Q: What surface of the target does the binder cover?

A: It covers several strands and adjoining loops of a CENP-V/GFA domain-containing protein from Sphingomonadales. All the structures, and every gain, loss or lack of change, are computed rather than measured.

Q: The target sequence is: MTSRIAHCHCRQLQITTSGEPYAVVMCHCRGCQQRTGAPFGVGAYFKLSDYKIAGKSNPYVRTGASGSPFENRFCPDCGTTVYWLTPFHPDGIGIATGCFEGDDLPAPSRSVWESERHQWVDVPAKDRWLEGRGGAKVAE

The starting antibody Fv, numbered sequentially along each chain, is: VH: QVQLVQSGAEVKKPGSSVKVSCKASGYTFTDSSMHWVRQAPGQGLEWIGVISPEYDDTAYNQKFKGRATITADKSTSTAYMELSSLRSEDTAVYYCARATWIIADPALVTDVWGQGTLVTVSS VL: QIQLTQSPSSLSASVGDRVTITCSASSSVEYLYWYQQKPGKAPKAWIYKASNLESGVPSRFSGSGSGTDYTLTISSLQPEDFATYYCQQRYLARLTFGGGTKVEIK

Backbone model:
């Protein structure tokens, strides 16, 4: 059983995970760009049985590109957004892949909101969407 | 106007199954999650589980895991809750409830409830 | 798993009385809600995030508390306030309800 740790800059907010994420998603929406300060974000998703959170976090709720809220959780001491909640994943959380120690997470299997993708960003995932899943797909 | 309209009352024998429907109108069905909550006669509220219709992602109260199945049909804006291996203690009013996010003062709230469906389990 | 204990389970009061209902959690909660339910009706969302009144809720209602201990107060009980009140907590999308407090006319 693989064990991993994700944390903020100052390590006060930490998440220990067990096993593999059930999804790794690359998101090009404007909200994910602003969250990361990069042209996209990548989240690894875990069910409640597969993670444990330690330390304090503060919420920041934003409207996601689909109109649904995302509750970002950031370290109050250093500002790093480590994880988020959404009503669309009722038993799971998304963890920012850049917060994990090491480089052994699976590559993204899904890419969403490519309508806002910067043209110089290559996408390694085969399941590609112009908007959220269930909307229009990227033409092959 | 947001509405949740549930299927009618049912009388079932022990050991059988029941499937309750909840038809949503007045909002975009895939923009919210749908909870199922029951209430036995004279008793309190008990959470069964939730579905996100957008992703068919579910979570269940451990008490009902293995017996409850929550599904959604996006084409008809309808959620379903099926409970199998019924016992007399499953006699209750079953509610569906929409959960939505209040962004300005952020909270996830079950703001609209169906009228309830009485399921009676008797021999 | 967080458990919510409401106290009292029932109470009798007269119109005009101040009524206080408590909800105690087995461990600290972040999102605490109150619902009003009248006989034969679905619950109504009443108070969210411990102290925020839902639209249409009379100002005689208030909520307070943090951590493990929460209260709902009715400053001057009215005939339409006779109902059962439930606290509820949220962890991720999972809900837990308290056992309820029935408010009856004396």
């Amino acid at each position: 059983m693989t064990s991993r740790i994700a944390h903020c800059h100052c390590r006060q907010l930490q998440i220990t995970t067990s096993g593999e994420p059930y999804a790794v998603v690359m998101c090009h929406c404007r909200g994910c760009q602003q969250r990361t300060g990069a042209p996209f974000g990548v989240g690894a998703y875990f069910k409640l049985s597969d993670y444990k959170i330690a330390g304090k976090s503060n919420p920041y709720v934003r409207t996601g590109a689909s109109g649904s809220p995302f509750e970002n959780r950031f370290c109050p001491d250093c500002g790093t957004t480590v994880y988020w909640l959404t009503p669309f994943h009722p038993d799971g959380i998304g963890i920012a892949t850049g917060c994990f120690e090491g480089d052994d997470l699976p590559a993204p299997s899904r890419s969403v909101w490519e309508s806002e993708r910067h043209q110089w960003v290559d996408v390694p995932a085969k399941d590609r969407w112009l908007e959220g899943r269930g909307g229009a797909k990227v033409a092959e | 106007q947001v509405q949740l309209v549930q299927s009618g009352a049912e009388v079932k024998k022990p050991g059988s199954s029941v499937k309750v429907s909840c038809k949503a109108s007045g909002y975009t069905f895939t923009d919210s999650s749908m909870h199922w909550v029951r209430q036995a006669p004279g008793q309190g509220l008990e959470w069964i589980g939730v579905i996100s219709p957008e992703y068919d992602d579910t979570a269940y109260n451990q008490k009902f895991k293995g017996r409850a199945t929550i599904t959604a049909d996006k084409s008809t804006s309808t959620a379903y809750m099926e409970l199998s291996s019924l016992r007399s203690e499953d006699t209750a009013v079953y509610y569906c409830a929409r959960a939505t996010w209040i962004i300005a003062d952020p909270a996830l709230v079950t703001d609209v409830w169906g009228q309830g469906t009485l399921v009676t389990v008797s021999s | 798993q967080i458990q919510l204990t409401q106290s009292p389970s029932s109470l009798s009061a007269s119109v005009g009385d101040r009524v206080t209902i408590t909800c105690s959690a087995s461990s600290s909660v972040e999102y605490l809600y109150w619902y009003q339910q009248k006989p034969g009706k679905a619950p109504k969302a009443w108070i969210y995030k411990a102290s925020n009144l839902e639209s249409g809720v009379p100002s005689r209602f208030s909520g307070s508390g943090s951590g493990t201990d929460y209260t709902l107060t009715i400053s001057s009980l009215q005939p339409e306030d006779f109902a059962t009140y439930y606290c509820q907590q949220r962890y991720l999308a999972r809900l837990t309800f308290g056992g309820g407090t029935k408010v009856e006319i004396k």

Each step mutates the reference, the best design so far. Will isoleucine in place of heavy-chain Tyr55, with arginine in place of heavy-chain Ala59, let the binder engage the target more strongly?

A: No, far less strongly, by prediction. Tyr55 rests against target Phe88 and Arg133, and Ala59 against target Pro90 and Asp91. Losing the ring or crowding that loop could be responsible, but the variant cannot be placed reliably, so its contacts are unknown.

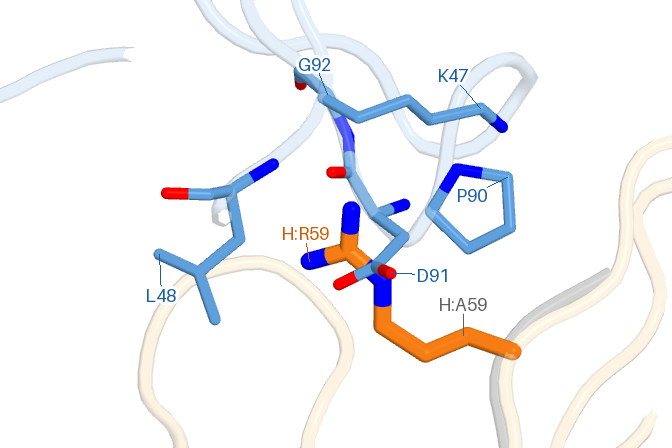
Arginine in place of heavy-chain Ala59 is overlaid on the reference pose near target Pro90 and Asp91, with the old side chain gray, the new orange and target residues blue. Dashes in these pictures mark polar contacts in a single prediction; some don't hold up in repeat predictions, and the text doesn't count them.

Q: Does threonine in place of heavy-chain Asp57, with valine in place of light-chain Ala93, leave binding intact?

A: No, it greatly impairs predicted binding. Asp57 forms a salt bridge with target Lys47 and a hydrogen bond to target His89, while Ala93 bonds backbone to backbone with target Pro90. No dependable pose emerges, though branched side chains may fit poorly against this loop.

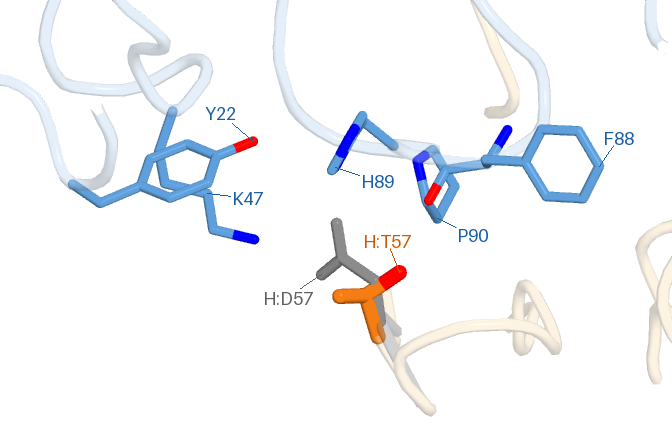
Threonine in place of heavy-chain Asp57 is overlaid on the reference pose near target Lys47, His89 and Pro90.

Q: Explain briefly how glutamine in place of heavy-chain Thr58, with phenylalanine in place of light-chain Tyr31, changes binding.

A: It erodes predicted binding. Thr58 only grazes the target, whereas Tyr31 hydrogen-bonds to target Glu71 and Arg73. Phenylalanine lacks the hydroxyl for those bonds, a plausible cause, although the new pose is uncertain and neither mutation is isolated.

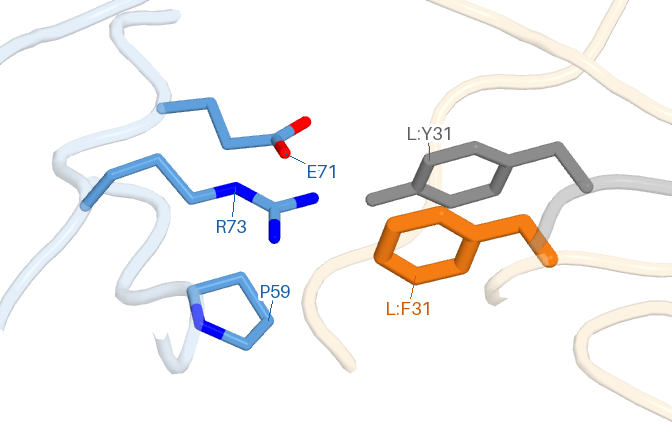
Phenylalanine in place of light-chain Tyr31 appears with target Pro59, Glu71 and Arg73.

Q: Will aspartate in place of light-chain Glu30, with asparagine in place of light-chain Tyr31, make the binder hold more strongly?

A: No, it is expected to hold less strongly. Glu30 forms a salt bridge with target Arg73, beside the Tyr31 hydrogen bonds. Both replacements are polar but shorter and may not reach their partners; their contacts remain unresolved.

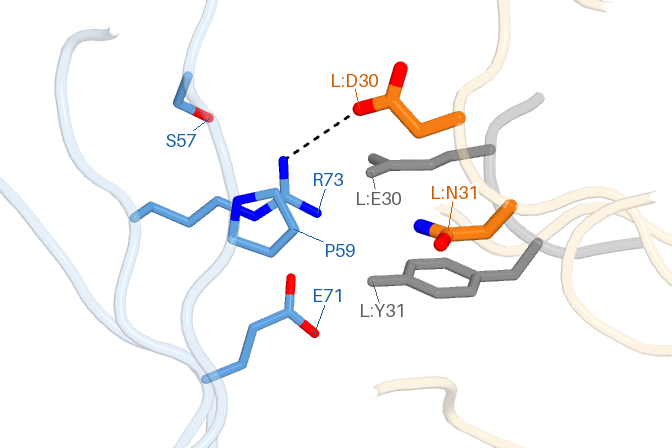
Aspartate and asparagine in place of light-chain Glu30 and Tyr31 appear with target Glu71 and Arg73.

Q: Does binding survive lysine in place of heavy-chain Ala59 and arginine in place of light-chain Tyr31 intact?

A: No, modelled binding is impaired. The variant has no trustworthy placement. Lysine may be too long for alanine's spot against target Pro90, and arginine, though it could pair with target Glu71, may be repelled by target Arg73.

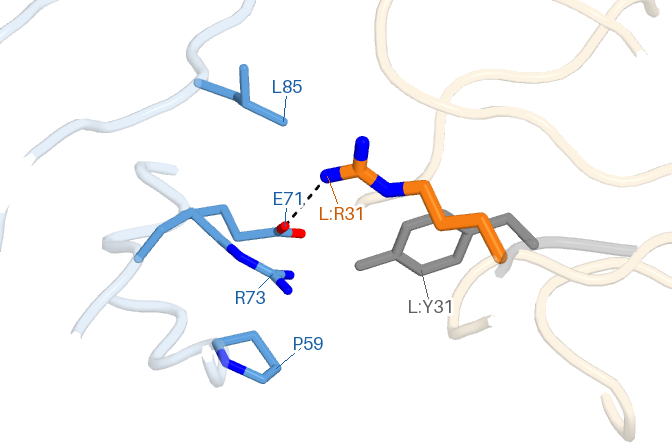
Arginine in place of light-chain Tyr31 appears with target Glu71, Arg73 and Leu85.

Q: How does asparagine in place of heavy-chain Trp101, with proline in place of light-chain Glu30, change binding?

A: It sharply erodes computed binding. Trp101 lies across target Val61, Pro69 and Glu71. The new arrangement is unclear, but asparagine offers much less surface and proline cannot form the salt bridge to target Arg73, so either could contribute.

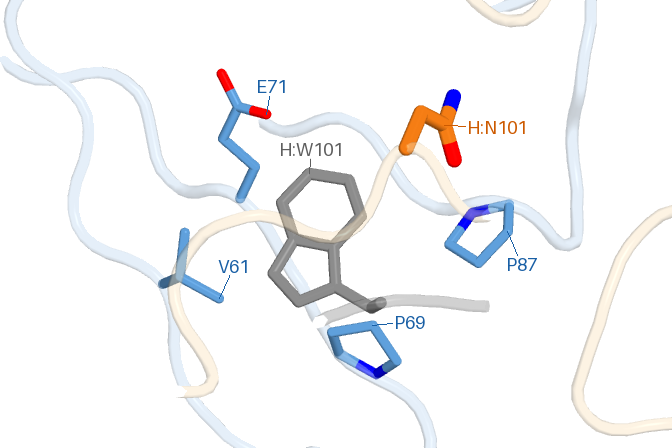
Asparagine in place of heavy-chain Trp101 is overlaid on the reference pose near target Val61, Pro69 and Glu71.

Q: Will glycine in place of heavy-chain Pro106, with valine in place of heavy-chain Leu108, strengthen engagement?

A: No, predicted strength is about the same, and the reference stays. Pro106 sits against target Val61, which glycine only brushes, and Leu108's faint contact with target Pro87 fades. The salt bridge from heavy-chain Asp57 to target Lys47 also disappears, suggesting these contacts are dispensable.

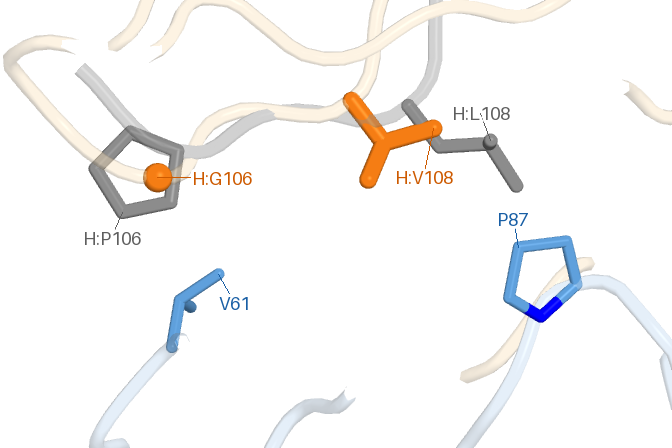
Glycine and valine in place of heavy-chain Pro106 and Leu108 appear with target Val61 and Pro87.

Q: Does histidine in place of heavy-chain Ser52, with glutamine in place of light-chain Arg94, leave binding intact?

A: No, it severely impairs expected binding. Ser52 lies against target Phe88, while Arg94 touches target Leu48 and pairs with target Asp91. Histidine may crowd the loop and glutamine lacks the charge, though there is no reliable pose to confirm either explanation.

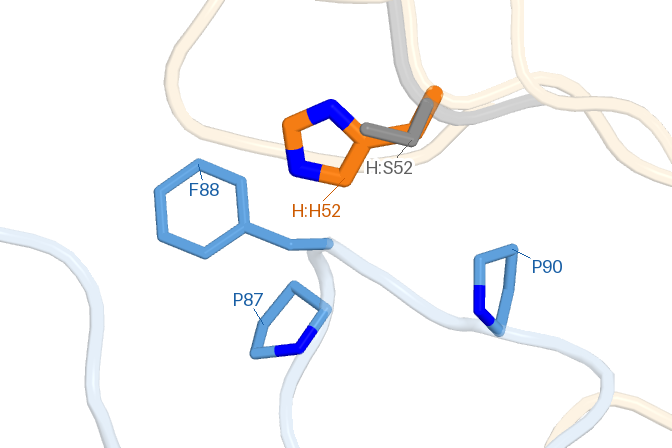
Histidine in place of heavy-chain Ser52 appears with target Pro87, Phe88 and Pro90.

Q: Explain how valine in place of heavy-chain Thr30, with glycine in place of light-chain Tyr31, changes binding.

A: It erodes predicted binding heavily. Thr30 hardly meets target Phe88, while glycine removes the entire side chain that bonds to target Glu71 and Arg73. That seems the likelier cause, but the variant's contacts are undetermined.

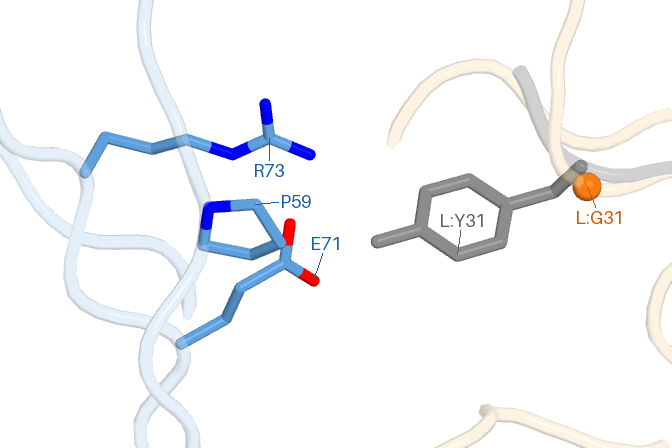
Glycine in place of light-chain Tyr31 is overlaid on the reference pose near target Glu71 and Arg73.

Q: Will tyrosine in place of heavy-chain Asp57, with methionine in place of heavy-chain Ala59, let the binder engage more strongly?

A: No, far less strongly, as modelled. Both original residues are compact and touch target Pro90. Two larger side chains may not fit there, though the variant has no clear pose to inspect.

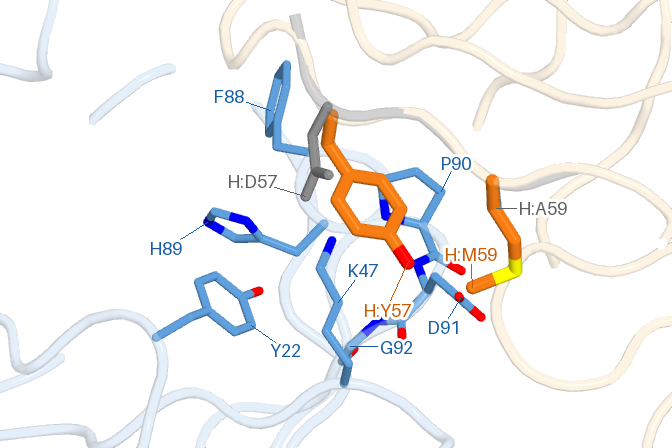
Tyrosine and methionine in place of heavy-chain Asp57 and Ala59 are overlaid on the reference pose near target His89, Pro90 and Asp91.

Q: Does phenylalanine in place of heavy-chain Tyr55, with valine in place of light-chain Leu92, preserve binding?

A: Yes, predicted binding is essentially untouched, and the reference stays. Phenylalanine keeps the contact with target Phe88 but drops target Arg133, and valine meets target Leu85 as leucine does. The Tyr55 hydroxyl therefore seems unnecessary.

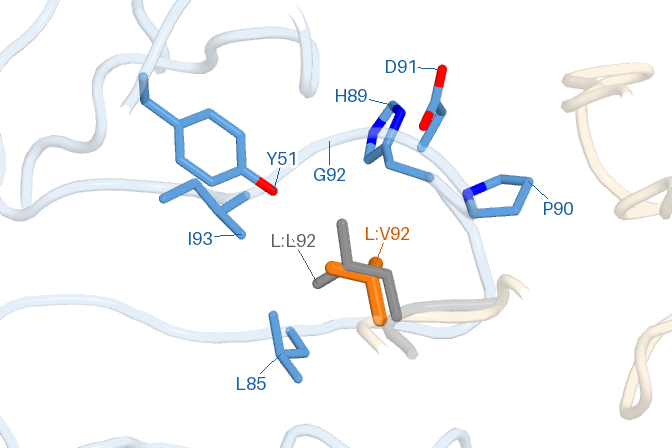
Valine in place of light-chain Leu92 appears with target Tyr51, Leu85 and Pro90.

Q: How does tyrosine in place of heavy-chain Asp57 change binding when paired with valine in place of light-chain Leu92?

A: The pair greatly erodes computed binding. Since that valine is tolerated in the previous step, suspicion falls on the tyrosine. Its contacts are uncertain, but bulk or a lost bond to target His89 seems likelier than the missing salt bridge to target Lys47, which is lost harmlessly in an earlier step.

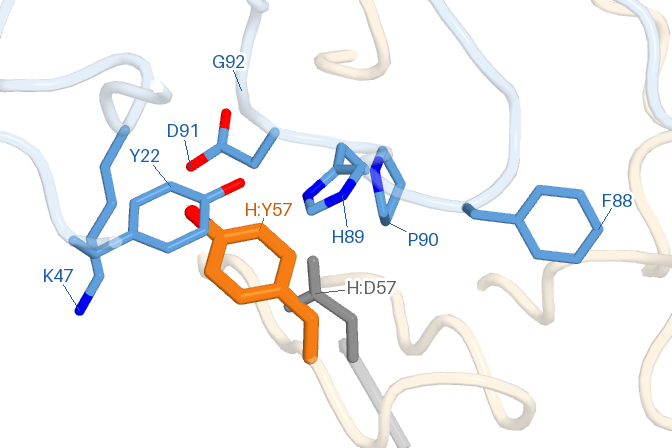
Tyrosine in place of heavy-chain Asp57 appears with target Lys47, His89 and Pro90.

Q: Will valine in place of heavy-chain Pro106, with histidine in place of light-chain Leu92, let the binder engage more strongly?

A: Yes, more strongly by prediction, and both mutations enter the reference. Valine keeps target Val61 and adds target Pro59. Histidine retains target Leu85, touches target Pro90 and hydrogen-bonds to the target backbone at His89, Pro90 and Gly92, which leucine's side chain cannot do. Either mutation could supply the gain, which comes despite heavy-chain Asp57 losing its salt bridge.

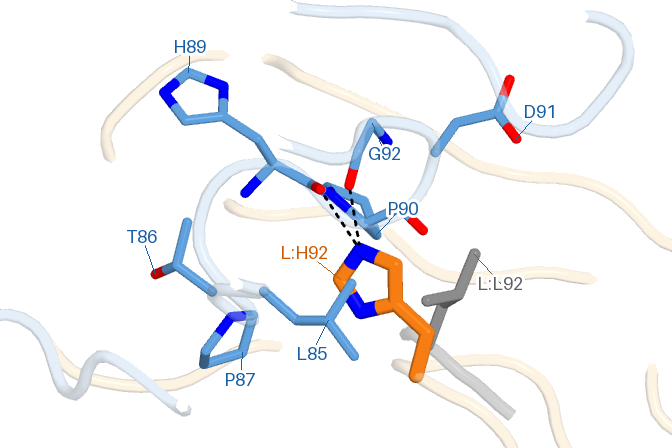
Histidine in place of light-chain Leu92 appears with target Leu85, His89, Pro90 and Gly92.

Q: Does methionine in place of heavy-chain Ser33, with tyrosine in place of light-chain Ala93, leave binding intact?

A: Yes, and it improves predicted binding, so both are kept. Ser33 has no consistent contact, whereas methionine reaches target Pro87 and Pro90. Tyrosine keeps alanine's contact with target Pro90, leans on target Thr86 and hydrogen-bonds to its backbone. Fuller coverage of this loop may outweigh the packing lost between heavy-chain Ala59 and target Asp91, and between light-chain Tyr31 and target Glu71.

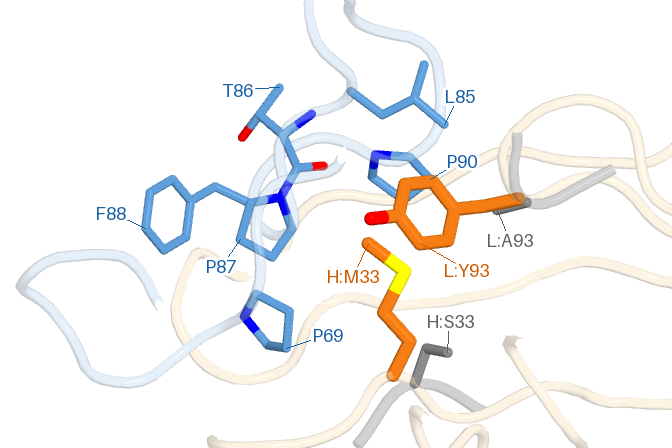
Tyrosine in place of light-chain Ala93 and methionine in place of heavy-chain Ser33 appear with target Thr86, Pro87 and Pro90.

Q: Which design is best overall?

A: The one carrying heavy-chain Met33 and Val106 with light-chain His92 and Tyr93. It is predicted to bind far better than the start, with moderate confidence in its interface. Its sequence is: VH: QVQLVQSGAEVKKPGSSVKVSCKASGYTFTDSMMHWVRQAPGQGLEWIGVISPEYDDTAYNQKFKGRATITADKSTSTAYMELSSLRSEDTAVYYCARATWIIADVALVTDVWGQGTLVTVSS VL: QIQLTQSPSSLSASVGDRVTITCSASSSVEYLYWYQQKPGKAPKAWIYKASNLESGVPSRFSGSGSGTDYTLTISSLQPEDFATYYCQQRYHYRLTFGGGTKVEIK

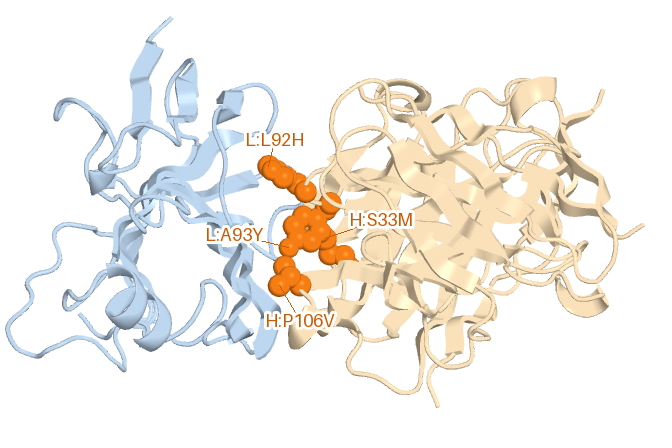
The whole complex shows the target in pale blue, the binder in pale orange and the side chains that differ from the start as orange spheres.

Q: What does this target want from a binder?

A: The predictions favor surrounding the target loop from Thr86 to Asp91 with nonpolar surface and hydrogen-bonding groups. Heavy-chain Met33 and light-chain Tyr93 cover its prolines, an aromatic ring at heavy-chain position 55 meets its Phe88, heavy-chain Asp57 bonds to its His89, and light-chain Arg94 pairs with its Asp91. Light-chain His92 ends up against target Leu85 and bonded to target Tyr51, so its earlier backbone bonds may not be essential.

On the strands, they favor broad or nonpolar side chains around target Val61, supplied by heavy-chain Trp101, Ile103 and Val106. Target Glu71 and Arg73 take long polar partners, namely light-chain Glu30, Tyr31 and Arg90.

They disfavor replacing light-chain Tyr31 or heavy-chain Asp57, enlarging heavy-chain Ser52 or Ala59, shrinking heavy-chain Trp101 and neutralizing light-chain Arg94. Because the mutations come in pairs, each of these preferences remains an inference.